Design review of an antibody Fv against a Desulfofustis DUF4911 protein

The target was the DUF4911 domain-containing protein from Desulfofustis, possibly a single domain of it: MTVFQEKRLTETFFRIEPRQFHLVKFILEGYDNLAVLSSLSSTSGLIRLRCAEESLPDLIGLLTALAPTIKRNRLV

The starting Fv, numbered sequentially along each chain, was: VH: EVQLVESGGGLVQPGGSLRLSCAASGFTLSSYYMHWVRQAPGKGLEWVAYINTRVGRTSYADSVKGRFTISADTSKNTAYLQMNSLRAEDTAVYYCARGERAYNIIIILAYWGQGTLVTVSS VL: DIQMTQSPSSLSASVGDRVTITCRASQSILNLLAWYQQKPGKAPKLLIYSASTLQSGVPSRFSGSGSGTDFTLTISSLQPEDFATYYCQQLLGKTGTFGQGTKVEIK

In silico complex, binder last:
């Protein structure tokens, strides 16, 4: 007998430019059920992202596309 | 050669249902995001839904959420749009489009089908 | 939600003219914007993605620029086959956010 379980969540931690938190939050909210964002420190820019394990590649792909803008101490 | 062929459009009464099909060839459906985009007569483009065919994750425009369901059958290399509780404002040409590989969530729609017309009228 | 506003809604131009179409996002979308061309009765055709990257097979007279909220599509020398409707699309999220379109007509 196969028993369905709830999707397992994974946690990933990132350090972003603190003033970019609202941009990251805004962008993630445009993707239904991709990830849940939490700010762990508004001063250091430490954030936590929870997502289903199978969605982690999508999340990493998105963050990679955003990195030039959201990375801490990034110069353009 | 990448090809997408939509079918299943037609005339339906308000409150009715239709299922659209998007038969894909030249690529493996399970490797890509698949999208539906619609265009009402004389109007602009409106994105409707996508599916990540690798994991089954879906997203819908607010105008169709709860009424439309996107799905894919990888064994038939075909995506579907089940449309329920149809309204007059759902009248449009419906296009399927191939997005990026299923690891790339950014919406870039380089390949489109020819479209299928759905008319919702009494 | 991000709103995408194109201007103008239509324009008349002659072959050889330089044509500029603008697209404005209600919030920053970085460089994540695409431009499409559509002729009557046909599916849209991708011209440009990531604001300025030309899709393979698209003539070099098409170019895109901008980032943040303001973006421009330019046709450096309009050709007879360029009379069409042009749409921008923001490339993030679920919103299906196309601009309302710009129709380019022969003068």
């Amino acid at each position: 007998m196969t028993v369905f379980q709830e999707k397992r969540l994974t946690e990933t931690f990132f350090r972003i430019e603190p003033r970019q938190f609202h941009l990251v939050k805004f962008i993630l909210e445009g993707y239904d059920n991709l990830a849940v964002l939490s700010s762990l420190s508004s001063t250091s820019g430490l954030i936590r992202l929870r997502c289903a394990e199978e969605s982690l590649p999508d999340l990493i792909g998105l963050l990679t596309a955003l990195a030039p803008t959201i990375k801490r101490n990034r110069l353009v | 050669e990448v090809q997408l062929v939509e079918s299943g459009g037609g005339l339906v009464q308000p409150g009715g249902s239709l299922r659209l099909s998007c038969a894909a060839s030249g690529f493996t459906l399970s490797s890509y995001y698949m999208h539906w985009v619609r265009q009402a007569p004389g109007k602009g483009l409106e994105w409707v839904a996508y599916i990540n065919t690798r994991v089954g994750r879906t997203s819908y425009a607010d105008s169709v959420k709860g009424r439309f369901t996107i799905s894919a059958d990888t064994s038939k290399n075909t995506a579907y749009l089940q449309m329920n509780s149809l309204r007059a404002e759902d009248t449009a040409v419906y296009y399927c489009a191939r997005g990026e590989r299923a690891y790339n969530i950014i919406i870039i729609l380089a390949y489109w089908g020819q479209g299928t017309l759905v008319t919702v009228s009494s | 939600d991000i709103q995408m506003t194109q201007s103008p809604s239509s324009l008349s131009a002659s072959v050889g003219d330089r044509v500029t179409i603008t697209c404005r996002a209600s919030q920053s979308i970085l460089n994540l914007l695409a431009w499409y061309q559509q002729k009557p009765g046909k599916a849209p055709k991708l011209l440009i993605y990531s604001a300025s990257t030309l899709q393979s097979g698209v003539p070099s007279r098409f170019s895109g620029s901008g980032s943040g909220t303001d973006f421009t599509l330019t046709i450096s020398s309009l050709q007879p086959e360029d009379f069409a409707t042009y749409y921008c699309q923001q490339l993030l999220g679920k919103t299906g956010t196309f601009g309302q379109g710009t129709k380019v007509e022969i003068k």

All structures and binding outcomes described here were computed rather than measured.

Step 1 changed heavy-chain I to L at position 105 in CDR-H3, where isoleucine packed against target Y31, L34 and L62. Scoring this mutation suggested much poorer binding. No reliable pose emerged, and the parent sequence stayed. Since the residues are isomers, shape probably mattered more than hydrophobicity.

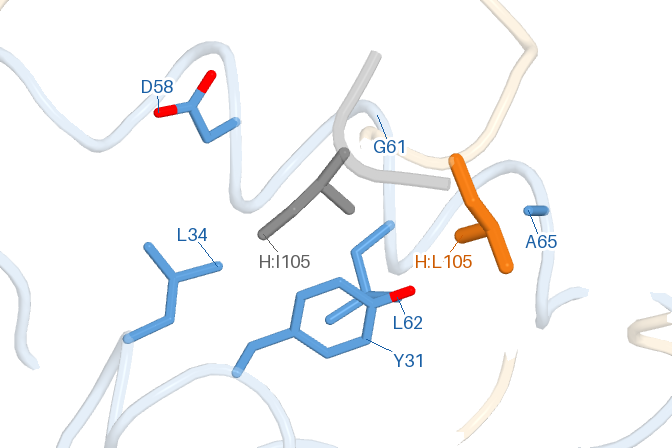
Heavy-chain I to L at position 105 near target Y31, L34 and L62, with the old side chain gray, the new one orange and target residues blue. These views use one predicted model apiece and draw its polar contacts as dashes; the text follows the consensus of the predictions, so the two can differ.

Step 2 combined that mutation with heavy-chain V to K at position 55 in CDR-H2, where valine rested against target E54. Our calculations indicated that the pair strongly disfavored complex formation. The pose was unresolved and both were dropped. Lysine might have paired with E54, but evidently could not rescue the leucine.

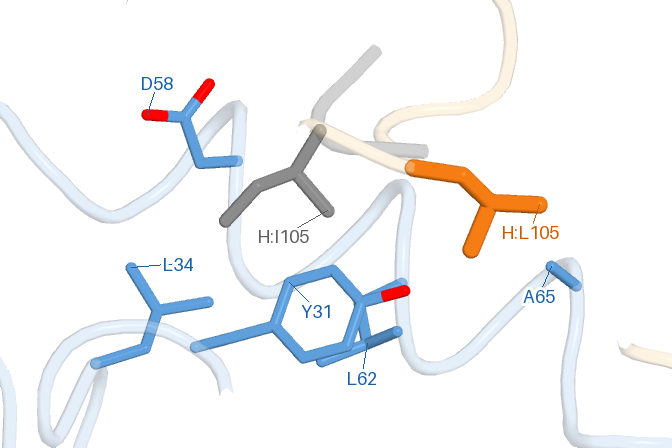
Heavy-chain I to L at position 105 near target Y31, L34 and L62.

Step 3 changed heavy-chain R to Y at position 57 and light-chain Q to R at position 27. The original arginine formed a salt bridge with target D58, and the glutamine lay against target F26. With these mutations, predicted association deteriorated. Neither was kept. Losing the charge pair was a plausible cause, though the uncertain pose and paired mutations left this open.

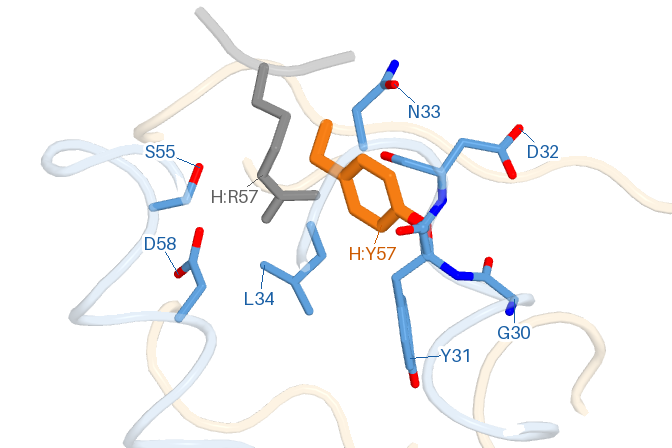
Heavy-chain R to Y at position 57 near target S55 and D58.

Step 4 changed heavy-chain Y to R at position 33 in CDR-H1, where tyrosine hydrogen-bonded to target D58. Predicted affinity decreased sharply relative to the parent sequence, which was retained. No dependable pose was found. Although arginine complements aspartate, it may have lacked the rigid geometry needed beside an already well-partnered carboxylate.

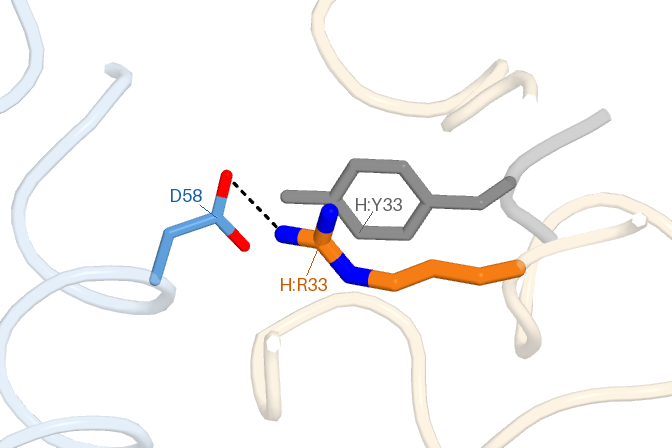
Heavy-chain Y to R at position 33 with target D58.

Step 5 changed heavy-chain A to E at position 102 and I to E at position 106. The alanine grazed target D58, and the isoleucine packed against target A65. For this pair, computed binding was far lower. It yielded no trustworthy pose and was discarded. Repulsion from D58 or charge against a nonpolar surface could each have contributed.

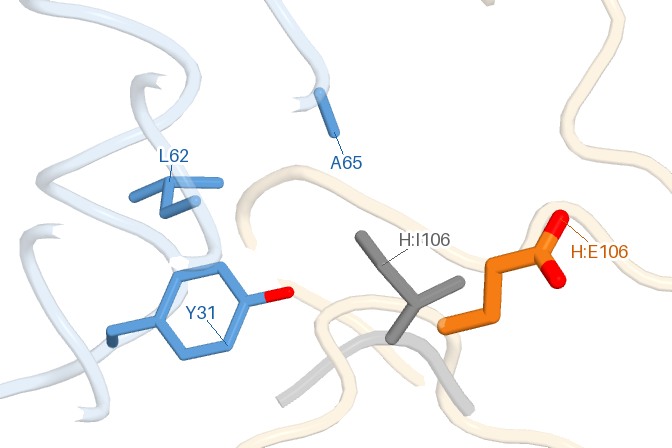
Heavy-chain I to E at position 106 near target Y31, L62 and A65.

Step 6 changed heavy-chain Y to W at position 50 and R to I at position 57. The tyrosine brushed target Y31, and the arginine paired with target D58. The prediction put binding far down. The variant had no settled pose and was set aside. Added bulk, the lost salt bridge or both may have been responsible.

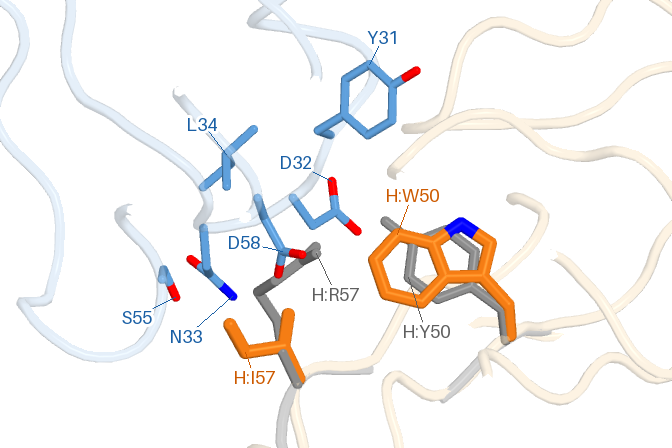
Heavy-chain Y to W at position 50 and R to I at position 57, overlaid on the earlier pose near target Y31, S55 and D58.

Step 7 changed heavy-chain I to L at position 106 and light-chain L to A at position 30, which had packed against target A65 and T69, respectively. Scoring suggested better binding, and both entered the parent sequence. Heavy-chain L106 lightly touched target Y31, L62 and A65, while light-chain A30 still met T69. Heavy-chain Y33 gained packing against target D58, and light-chain L32 against target L66, although light-chain K94 stopped packing against target D32. The Fv may have settled differently, but this step could not apportion the credit.

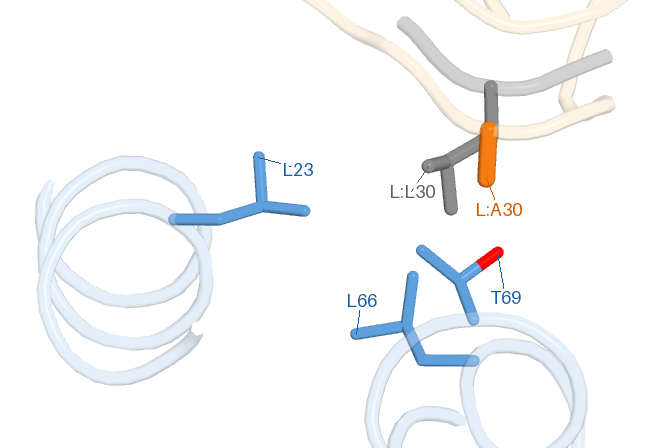
Light-chain L to A at position 30 near target L23, L66 and T69.

Step 8 changed light-chain Q to H at position 27 in CDR-L1, where glutamine contacted target F26. Our calculations indicated that this favored complex formation, and it was carried forward. Histidine kept the contact, its flat ring perhaps suiting phenylalanine better than a flexible side chain did.

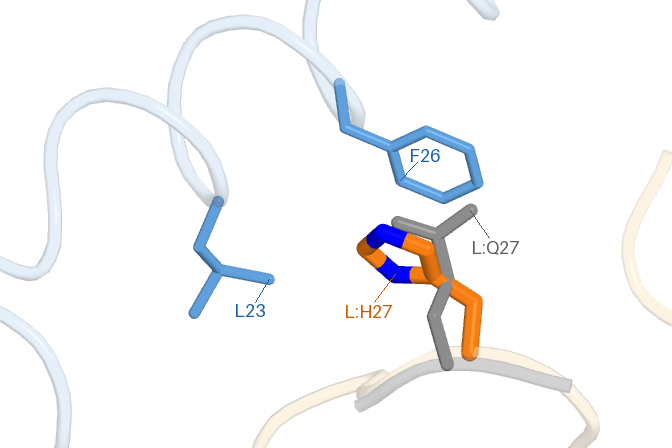
Light-chain Q to H at position 27 beside target L23 and F26.

Step 9 changed heavy-chain I to M at position 105. Isoleucine now packed against target Y31 and D58, with a backbone hydrogen bond to D58. With methionine, modelled association deteriorated greatly, so isoleucine stayed. Methionine additionally reached target L34 and L62, and heavy-chain L106 packed against target A65, but the backbone bond and heavy-chain Y33's packing on D58 disappeared. Together with step 1, this suggested that isoleucine's beta-branched shape helped position the loop.

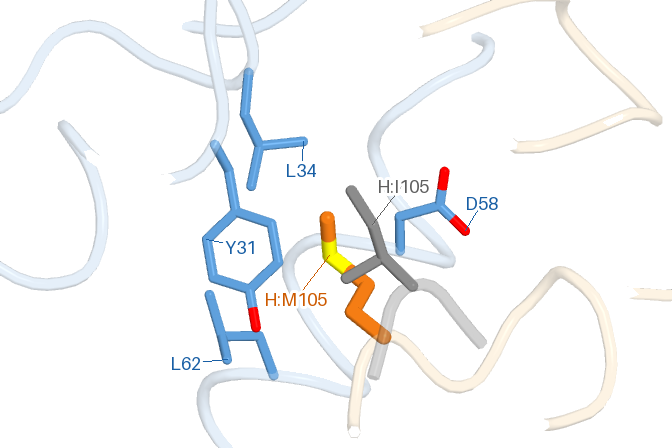
Heavy-chain I to M at position 105 among target Y31, L34, D58 and L62.

Step 10 changed light-chain A to L at position 30, where alanine sat against target T69. Predicted affinity fell steeply against the parent sequence, which kept alanine. No convincing pose remained. This reversal isolated part of step 7: in this background, the smaller side chain apparently fitted better against the target helix.

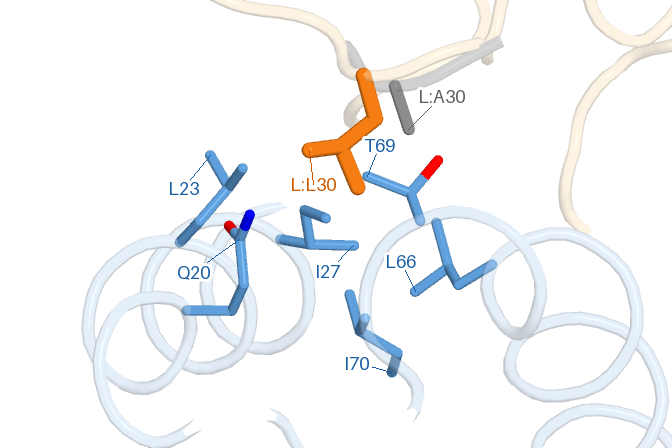
Light-chain A to L at position 30 near target L23, L66 and T69.

Step 11 changed light-chain K to L at position 94 in CDR-L3. Lysine shared a backbone hydrogen bond with target G30 and had initially formed a salt bridge with target D32. For this mutation, computed binding was much lower. The pose was indeterminate, and lysine was retained. Leucine could offer the same backbone bond, so the missing charge near D32 was a likelier explanation.

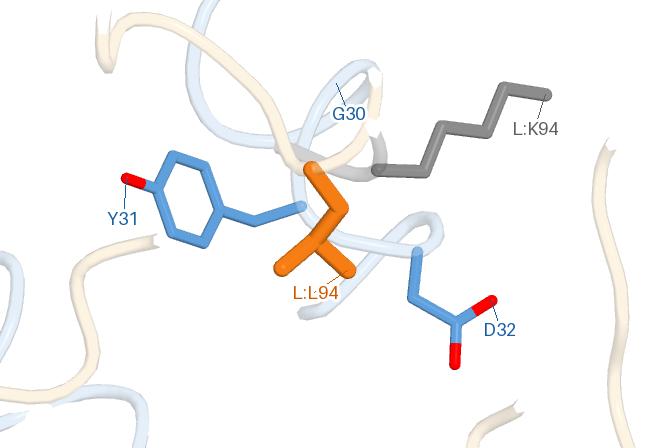
Light-chain K to L at position 94 near target G30, Y31 and D32.

Step 12 changed heavy-chain L to Y at position 106, where leucine skimmed target Y31, L62 and A65. The prediction was that binding went far down, and leucine stayed. The variant could not be placed reliably. Those light contacts may not have meant there was room for a ring.

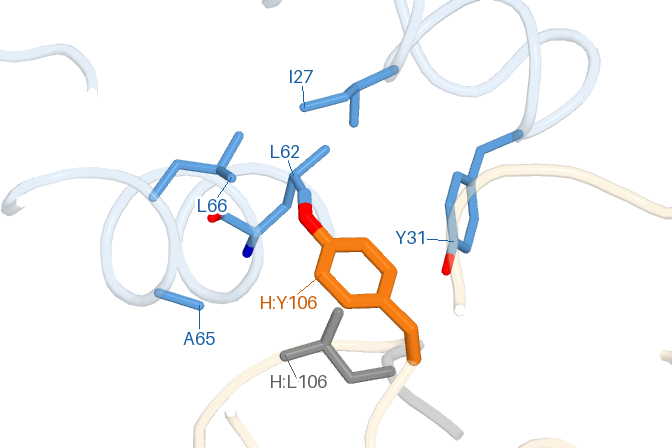
Heavy-chain L to Y at position 106 near target Y31, L62 and A65.

Step 13 changed light-chain L to Q at position 91 in CDR-L3, where leucine had only a glancing contact with target Y31. Scoring suggested better binding, and the mutation joined the parent sequence. Glutamine made no consistent target contact, so the contacts did not explain the gain.

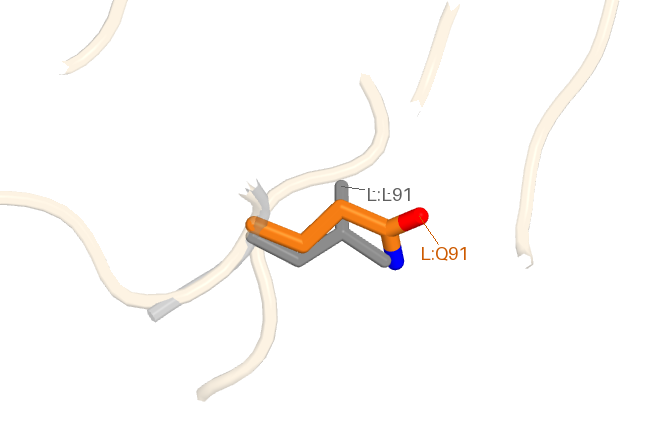
Light-chain L to Q at position 91, with no target residue close enough to be drawn.

Step 14 changed heavy-chain N to I at position 52 and R to P at position 57. Asparagine hydrogen-bonded to target D58, while arginine formed a salt bridge with D58 and a hydrogen bond with target S55. Our calculations indicated that the pair strongly disfavored complex formation, and it was dropped. Isoleucine only grazed D58, and proline had no lasting contact. Stripping polar partners from the aspartate was probably costly, and proline may also have distorted CDR-H2.

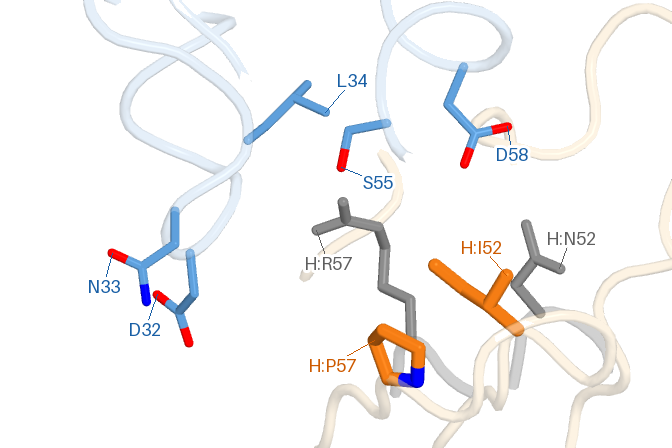
Heavy-chain N to I at position 52 and R to P at position 57 near target S55 and D58.

Step 15 changed heavy-chain L to W at position 106, where leucine now packed against target L62. With tryptophan, predicted association deteriorated markedly, and the parent sequence stood. The ring lay against target G61 and A65. Heavy-chain R54 and K65 gained salt bridges to target D58 and D32, respectively, and heavy-chain I105 met target L62. However, heavy-chain Y33 lost its D58 packing, heavy-chain R57 its S55 bond and light-chain A30 its T69 contact. As with tyrosine, bulk probably disturbed the fit.

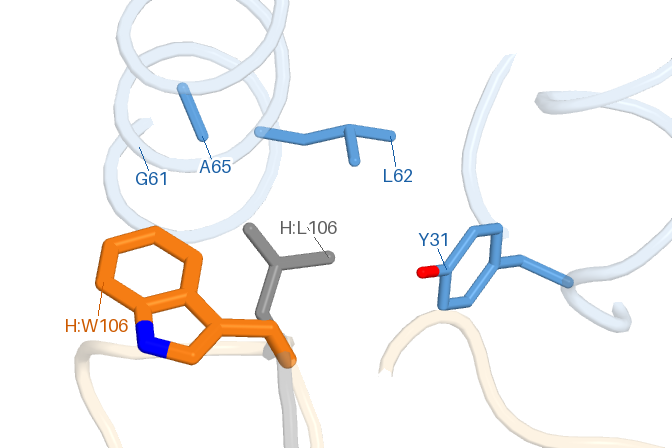
Heavy-chain L to W at position 106 near target G61, L62 and A65.

The best design combined heavy-chain L106 with light-chain H27, A30 and Q91. It was predicted to bind far better than the starting Fv, with moderate confidence in its modelled interface: VH: EVQLVESGGGLVQPGGSLRLSCAASGFTLSSYYMHWVRQAPGKGLEWVAYINTRVGRTSYADSVKGRFTISADTSKNTAYLQMNSLRAEDTAVYYCARGERAYNILIILAYWGQGTLVTVSS VL: DIQMTQSPSSLSASVGDRVTITCRASHSIANLLAWYQQKPGKAPKLLIYSASTLQSGVPSRFSGSGSGTDFTLTISSLQPEDFATYYCQQQLGKTGTFGQGTKVEIK

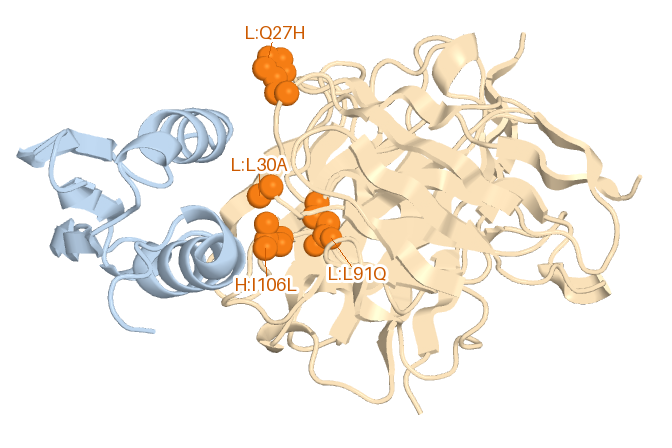
The final complex, with the target pale blue, the binder pale orange and side chains differing from the start as orange spheres.

Overall, the predictions favored surrounding target D58 with polar partners: heavy-chain Y33, N52 and R57, although the latter two were never mutated alone. Beside them, heavy-chain V55 and Y103 packed against target E54 and P57. The nonpolar surface around target Y31 and L62 was best served by aliphatic side chains of particular shapes, isoleucine at heavy-chain 105 and leucine at 106.

On the light chain, the predictions favored histidine at 27, alongside I2, against target F26, a small residue at 30 against target T69, lysine at 94 opposite target D32, and glutamine over leucine at 91. Light-chain L92 covered target I27 and Y31. They argued against acidic substitutions in CDR-H3, removing D58's partners, leucine or methionine at heavy-chain 105, aromatic rings at heavy-chain 106, and leucine at light-chain 30 or 94.